Target, a DUF1579 domain-containing protein: MTSNCRSTLFDGGANLDEIVFPTKDFSGLTLRLYDTERDEWSLNWVNSLTGRMSPSIVGRFGPNGIGEFHGEEIHQGASVRCRFIWSGITADSARWEQAFSTTGGGWETNWIMDFRRTA

Starting antibody Fv: VH: QVQLVQSGAEVKKPGSSVKVSCKASGGNFDYDFLSWVRQAPGQGLEYLGEVVAIKGKTNYNKKFKGRVTITADKSTSTAYMELSSLRSEDTAVYYCARDEKFDGRGLFLLQYWGQGTMVTVSS VL: DVVMTQSPLSLPVTLGQPASISCRSSQSLVDEYGTNYLNWFQQRPGQSPRRLIYKAMFRASGVPDRFSGSGSGTDFTLKISRVEAEDVGVYYCMQEYKAPVTFGQGTKLEIK

Predicted complex (target, then binder):
Amino acid sequence: MTSNCRSTLFDGGANLDEIVFPTKDFSGLTLRLYDTERDEWSLNWVNSLTGRMSPSIVGRFGPNGIGEFHGEEIHQGASVRCRFIWSGITADSARWEQAFSTTGGGWETNWIMDFRRTA
Amino acid sequence: QVQLVQSGAEVKKPGSSVKVSCKASGGNFDYDFLSWVRQAPGQGLEYLGEVVAIKGKTNYNKKFKGRVTITADKSTSTAYMELSSLRSEDTAVYYCARDEKFDGRGLFLLQYWGQGTMVTVSS
Amino acid sequence: DVVMTQSPLSLPVTLGQPASISCRSSQSLVDEYGTNYLNWFQQRPGQSPRRLIYKAMFRASGVPDRFSGSGSGTDFTLKISRVEAEDVGVYYCMQEYKAPVTFGQGTKLEIK
């Protein structure tokens, strides 16, 4: 799988990345947008099979620099809860964690990525 | 709940073809990847290929050199694997499998498996 | 094709004792983000395979915590902290980083 570099847009008020799933002809784009009035970020995802934007997931960064986002994802035709955590953010690096909860109970982390700025 | 039910066992002669079906229920068939994996008696697992139903797009393991055809029928939620020019070494259990897909955010290969279909190729 | 090599191929274990299975790939399976595209499957006698571990270290839903995965790049390990009777079967590693998807030869776990 090859992930494209994140693009910083709107003087830091937006960014865009692409995740390509290695052995599949399947990818997704995430556009992240800062809402200056609400002081929060939205995560706006579209996958290559549908070309249709999923409903936004919103969240904000706390004073410790950790961003936590909550929403719902479609899992085998049913809604499940999702959680995304951005942490360890520096000028050139960040960590992203994804977790799902399919029973309304515990969170199960299913993906961890460490991003680094390439330019 | 995701279920995959495969067609019954087949006995075939060398040089013929076999077509195995895999009826899927649960999930969103049109946007899921349906894969085929085989296992010769006493041997390990071998990936054959996959299809995504909405586009009909396939990816095949090149080792089968055009002998395998994988298709999907959206109207019946059924995937098919056809293997032609059968040889004795094609004797195996053939499994269909379905990825665990979270719309837009994750793809986890081969989460759900059918019960397997024994194909015996003998003269 | 990426060749996946498992060791040992046969693993007799005493009930309640730990077990460890090694998997080596002929090419690196880690991407620039540290994601390892390595899975472990269990196949109990007479059953279809079942996913145990994905992305080298995450347990699939419903998999007991006595199973754990580790490793990165070309060397990976599946561990069972305390082997139970229901753990008898064949264990396969599988890579999904380079097409085609390929499996290891399998490790047969048996109770002594």

HC and LC mark heavy- and light-chain residues, and unprefixed residues belong to the target. Numbering runs sequentially along each chain rather than following an antibody scheme. Every structure and binding outcome here is a prediction, with nothing measured.

The site is a face of β-strands bordered by loops. CDR-H3 lies across Trp45, Ile57, Glu73, His75 and Phe100. A target loop offers Lys24 to HC Glu50 and HC Asp99 for salt bridges, and Phe26 for packing. CDR-L1 and CDR-L2 cover the strand from Thr109 to Phe115. Each mutant is compared with the reference, the best design up to that point.

## Mutant 1: HC G104Y, LC G34S

HC G104Y with LC G34S is expected to enhance affinity. In CDR-H3, HC Gly104 offers only a backbone hydrogen bond to Trp45. Tyrosine packs against Ser54, Pro55, Ile57, Glu73 and Cys82, hydrogen-bonds to the Pro55 backbone, and bonds to Glu73 through its own backbone. In CDR-L1, LC Ser34 adds a hydrogen bond to Asp114 where glycine has no lasting contact. Both substitutions plausibly fill unused space, though their contributions cannot be separated. This mutant becomes the reference.

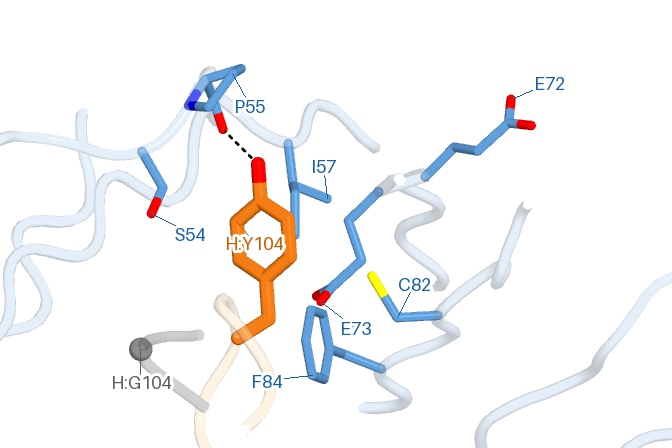
HC G104Y beside Ser54, Pro55, Ile57, Glu73 and Cys82, with the old side chain gray, the new one orange and target residues blue. These views use one predicted model apiece and draw its polar contacts as dashes; the text goes by what most predictions agree on, which may be fewer bonds.

## Mutant 2: HC Y104F, HC L109Q

Predicted affinity is about the same with HC Y104F and HC L109Q, so the reference stands. Lacking the hydroxyl, HC Phe104 loses the Pro55 bond, but it keeps Ile57, Glu73 and Cys82 and reaches Gly71, Glu72 and Phe100. Further along CDR-H3, HC Gln109 retains leucine's contact with Lys24 and adds a hydrogen bond to Thr23. The hydroxyl seems dispensable, unless the glutamine offsets its loss.

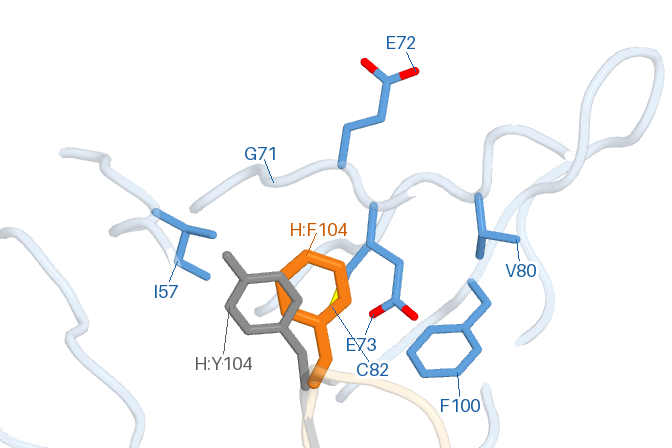
HC Y104F among Ile57, Glu73, Cys82 and Phe100.

## Mutant 3: HC E100N, LC F58T

Combining HC E100N and LC F58T is expected to reduce affinity sharply. In the reference, HC Glu100 in CDR-H3 hydrogen-bonds to His75, and LC Phe58 in CDR-L2 lies along Thr109 through Ile112. The mutant cannot be placed reliably on the target, so its contacts are unknown. Threonine is probably too small to cover that strand, and neutral asparagine may partner histidine less well.

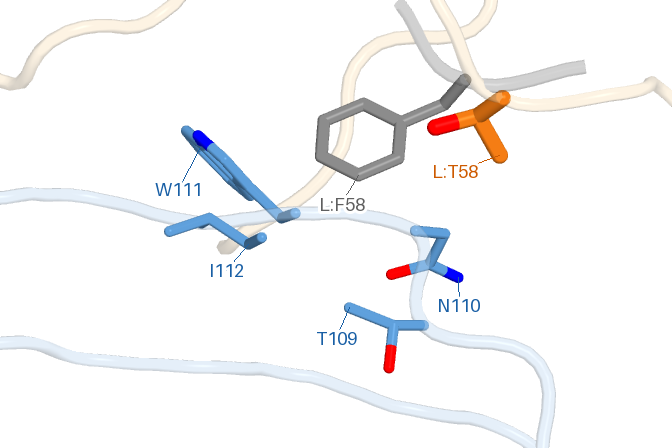
LC F58T next to Thr109, Asn110, Trp111 and Ile112.

## Mutant 4: HC Y104L, LC Y37V

HC Y104L plus LC Y37V brings a large drop in expected affinity. Two rings disappear: one among Pro55, Ile57 and Cys82, and one in CDR-L1 that rests on Pro22. No dependable bound structure emerges. Aromatic faces stack well on proline, so shorter, branched side chains may be poor substitutes at either position.

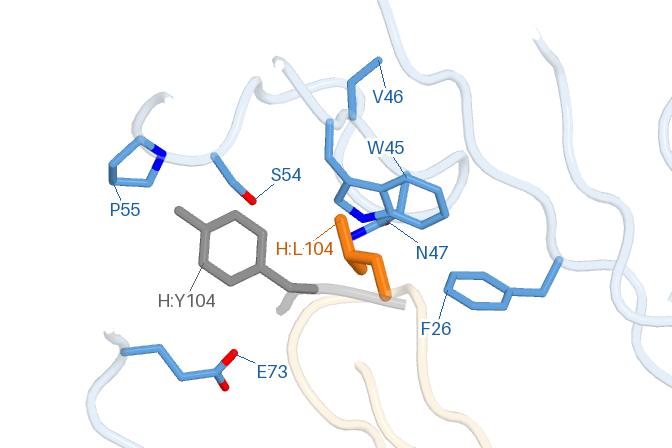
HC Y104L, overlaid on the reference pose, near Trp45, Ser54, Pro55 and Glu73.

## Mutant 5: HC L109Y, LC Y97I

Together, HC L109Y and LC Y97I are expected to leave affinity essentially unchanged, and neither is kept. HC Tyr109 preserves the Lys24 contact and, like glutamine there, hydrogen-bonds to Thr23. In CDR-L3, LC Ile97 only grazes Pro22, where tyrosine packs against it. A gain and a loss may cancel, or both positions may simply be tolerant.

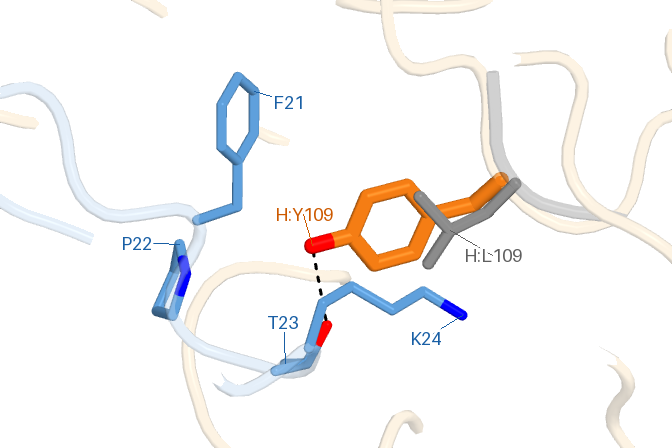
HC L109Y beside the target loop from Phe21 to Lys24.

## Mutant 6: LC D31P, LC Y37D

The CDR-L1 pair LC D31P and LC Y37D is expected to reduce affinity. LC position 31 has no persistent target contact either way, while aspartate at LC position 37 gives up the packing on Pro22. Neighbouring hydrogen bonds also go, from LC Ser34 to Asp114 and from LC Thr35 to Trp111. This suggests a disturbed loop, which either the proline or the missing ring could cause.

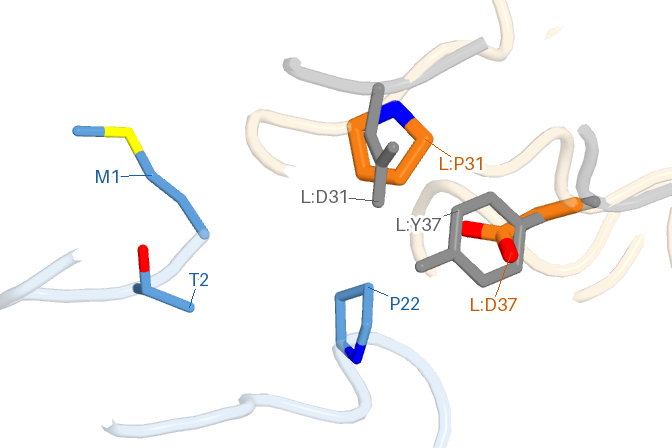
LC Y37D and LC D31P with Met1, Thr2 and Pro22.

## Mutant 7: HC D99E, HC D103M

With HC D99E and HC D103M in CDR-H3, predicted affinity falls. The direct contacts do not explain it: HC Glu99 keeps the Lys24 salt bridge, and HC Met103 keeps the backbone bonds to Trp45 and Glu73 while removing a negative charge near Glu73. The cost may be indirect, since HC Lys101 leaves Phe26 and HC Tyr104 leaves Ser54 and Pro55.

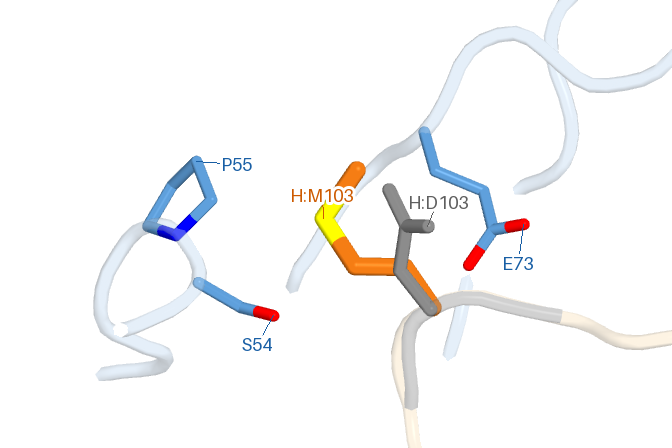
HC D103M near Ser54, Pro55 and Glu73.

## Mutant 8: HC D99L, HC Y104I

Introducing HC D99L and HC Y104I is expected to reduce affinity greatly. Leucine cannot form the Lys24 salt bridge, and isoleucine retains only Ser54 from the tyrosine's partners. HC Glu100 switches from His75 to Lys24, and HC Phe33 loses Phe26 and Leu49. The interface appears to rearrange when that charge and ring are both missing.

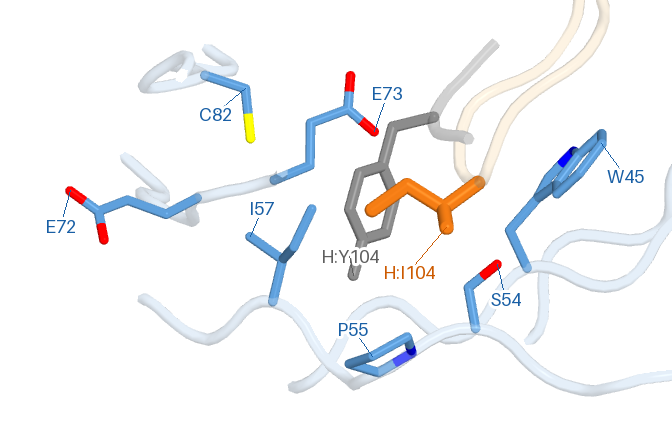
HC Y104I with Ser54, Pro55, Ile57, Glu73 and Cys82.

## Mutant 9: HC Y104K, LC F58V

For HC Y104K with LC F58V, expected affinity is far lower, and the binding geometry is too uncertain to read. Lysine might seem a match for Glu73, but it replaces a ring that also covers nonpolar Pro55, Ile57 and Cys82. Valine probably cannot span Thr109 through Ile112 as LC Phe58 does. Either loss could dominate.

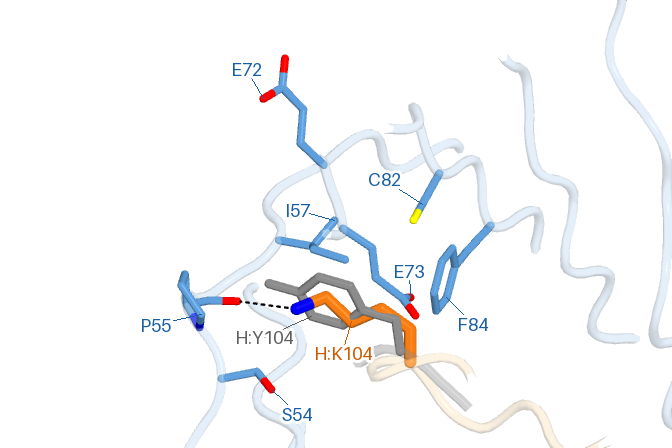
HC Y104K near Pro55, Ile57, Glu73, Cys82 and Phe84.

## Mutant 10: HC F102P, HC R105P

Placing prolines in CDR-H3 through HC F102P and HC R105P is expected to reduce affinity severely. HC Phe102 sits against Glu73, His75, Val80 and Phe100, whereas its replacement meets only Phe26. HC Pro105 keeps Trp45 and gains Trp111, but loses arginine's Trp96 contact and backbone bond to Gln98. Proline is short, rigid and lacks an amide hydrogen, which likely suits this extensively bonded loop poorly.

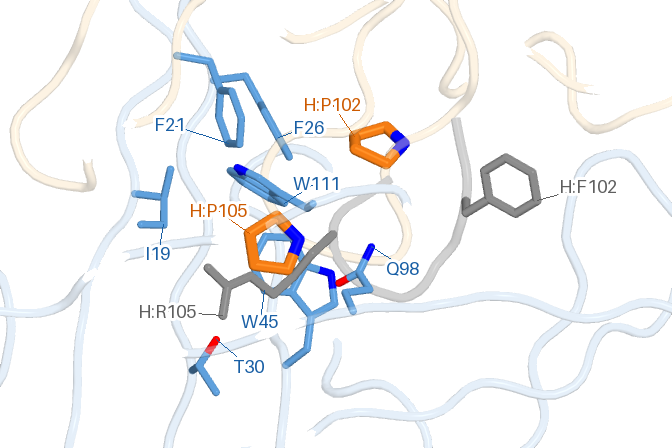
HC R105P and HC F102P with Phe26, Trp45, Gln98 and Trp111.

## Mutant 11: HC F33N, LC S34H

HC F33N and LC S34H together lower predicted affinity. In CDR-H1, HC Phe33 touches Lys24, Phe26 and Leu49. Asparagine stays on Lys24 and bonds to its backbone, but abandons both hydrophobic partners, and the HC Glu50 salt bridge to Lys24 also disappears. LC His34 still hydrogen-bonds to Asp114, without serine's packing. The new polar contacts apparently do not repay these losses.

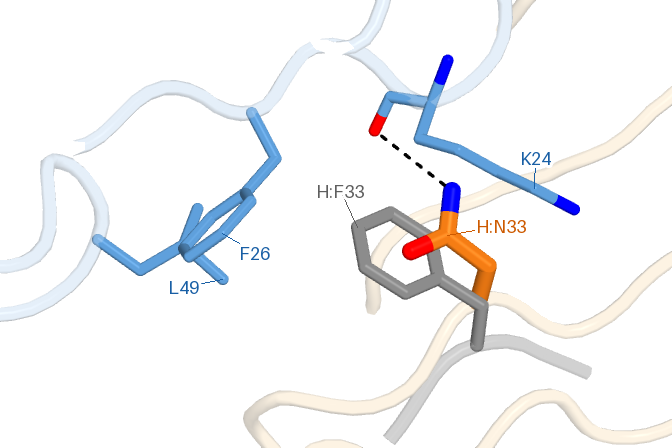
HC F33N beside Lys24, Phe26 and Leu49.

## Mutant 12: HC F102V, LC D31W

Pairing HC F102V with LC D31W is expected to reduce affinity by a wide margin, and it yields no trustworthy complex. Valine probably underfills the space that HC Phe102 occupies between His75, Val80 and Phe100. LC Asp31 has no stable target contact, but a bulky tryptophan there could crowd CDR-L1.

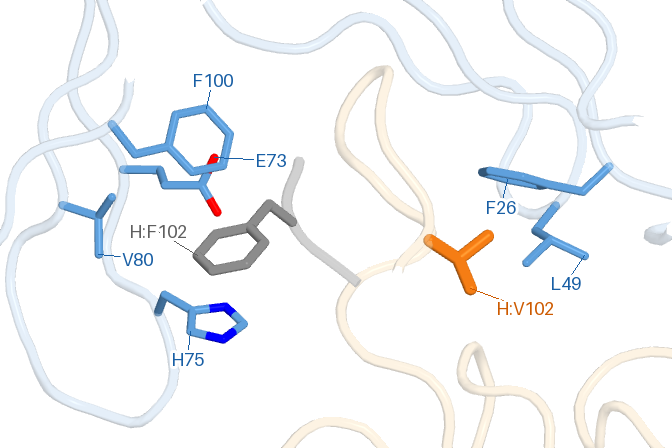
HC F102V, superimposed on the reference pose, near Glu73, His75, Val80 and Phe100.

## Mutant 13: HC K101M, LC E96D

The combination of HC K101M and LC E96D is expected to enhance affinity, and it becomes the reference. In CDR-H3, methionine packs against Phe26 as lysine does, plausibly without the cost of holding a charge by a hydrophobic surface. In CDR-L3, LC Asp96 loses glutamate's backbone bond to Thr23 and merely brushes Pro22 and Thr23. Elsewhere, HC Asp103 gains a backbone bond to Ser54, and HC Tyr104 and HC Arg105 both reach Phe84. CDR-H3 seems to seat better, though neither substitution can be credited alone.

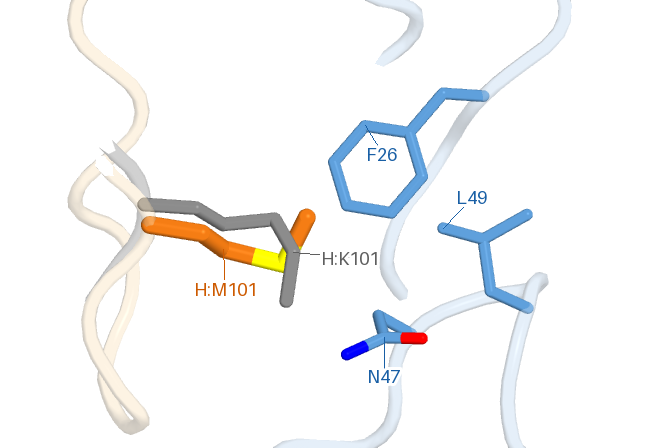
HC K101M with Phe26, Asn47 and Leu49.

## Mutant 14: HC K55R, HC D103P

Adding HC K55R and HC D103P to the new reference is expected to reduce affinity. In CDR-H2, HC Arg55 trades packing against Leu49 for a hydrogen bond to its backbone. HC Pro103 keeps the backbone bond to Trp45 but loses those to Ser54 and Glu73. Its neighbours also shed contacts with Glu73, Pro55 and Phe84, consistent with a less well seated CDR-H3.

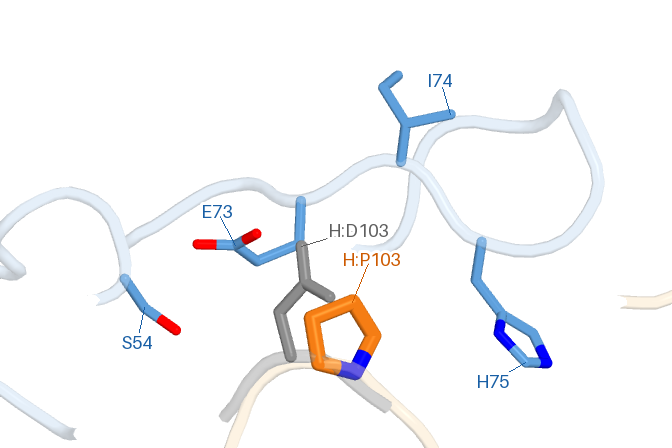
HC D103P near Ser54, Glu73, Ile74 and His75.

## The resulting design

Mutant 13 is the best overall, carrying HC K101M, HC G104Y, LC G34S and LC E96D. Its interface is modelled with confidence, and its predicted affinity is far above that of the starting Fv.

Final sequence: VH: QVQLVQSGAEVKKPGSSVKVSCKASGGNFDYDFLSWVRQAPGQGLEYLGEVVAIKGKTNYNKKFKGRVTITADKSTSTAYMELSSLRSEDTAVYYCARDEMFDYRGLFLLQYWGQGTMVTVSS VL: DVVMTQSPLSLPVTLGQPASISCRSSQSLVDEYSTNYLNWFQQRPGQSPRRLIYKAMFRASGVPDRFSGSGSGTDFTLKISRVEAEDVGVYYCMQDYKAPVTFGQGTKLEIK

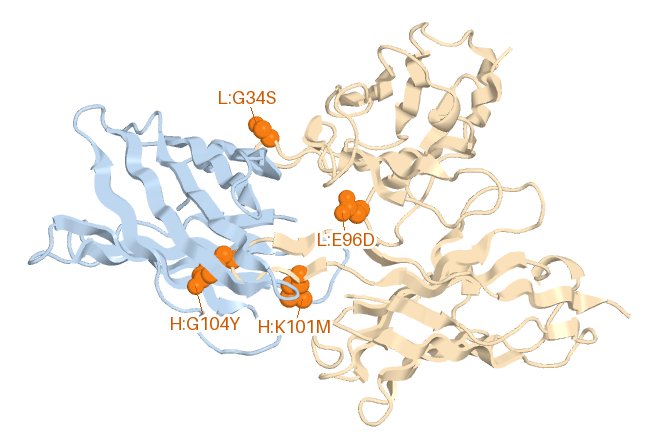
The whole final complex, with the target pale blue, the binder pale orange and side chains that differ from the start as orange spheres.

## What this target wants

Because the substitutions come in pairs, preferences at single positions are inferences. The predictions favor an aromatic CDR-H3, with tyrosine or phenylalanine at HC 104 against Ile57 and Cys82, and phenylalanine at HC 102 against His75, Val80 and Phe100. Around Phe26 they favor nonpolar side chains, namely HC Phe33 and HC Met101, the latter tested only alongside LC Asp96. Lys24 is best served by the acids HC Glu50 and HC Asp99.

On the light chain, they favor LC Phe58 along Thr109 through Ile112, LC Tyr37 on Pro22, and a small hydrogen-bonding residue at LC 34 facing Asp114. HC 109 and LC 97 look the most open to variation.

The predictions argue against swapping the main aromatic residues for smaller or charged ones, and against proline in the part of CDR-H3 whose backbone bonds to Trp45, Ser54, Glu73 and Gln98. Trading hydrophobic packing for a new hydrogen bond brings no expected gain in these mutants.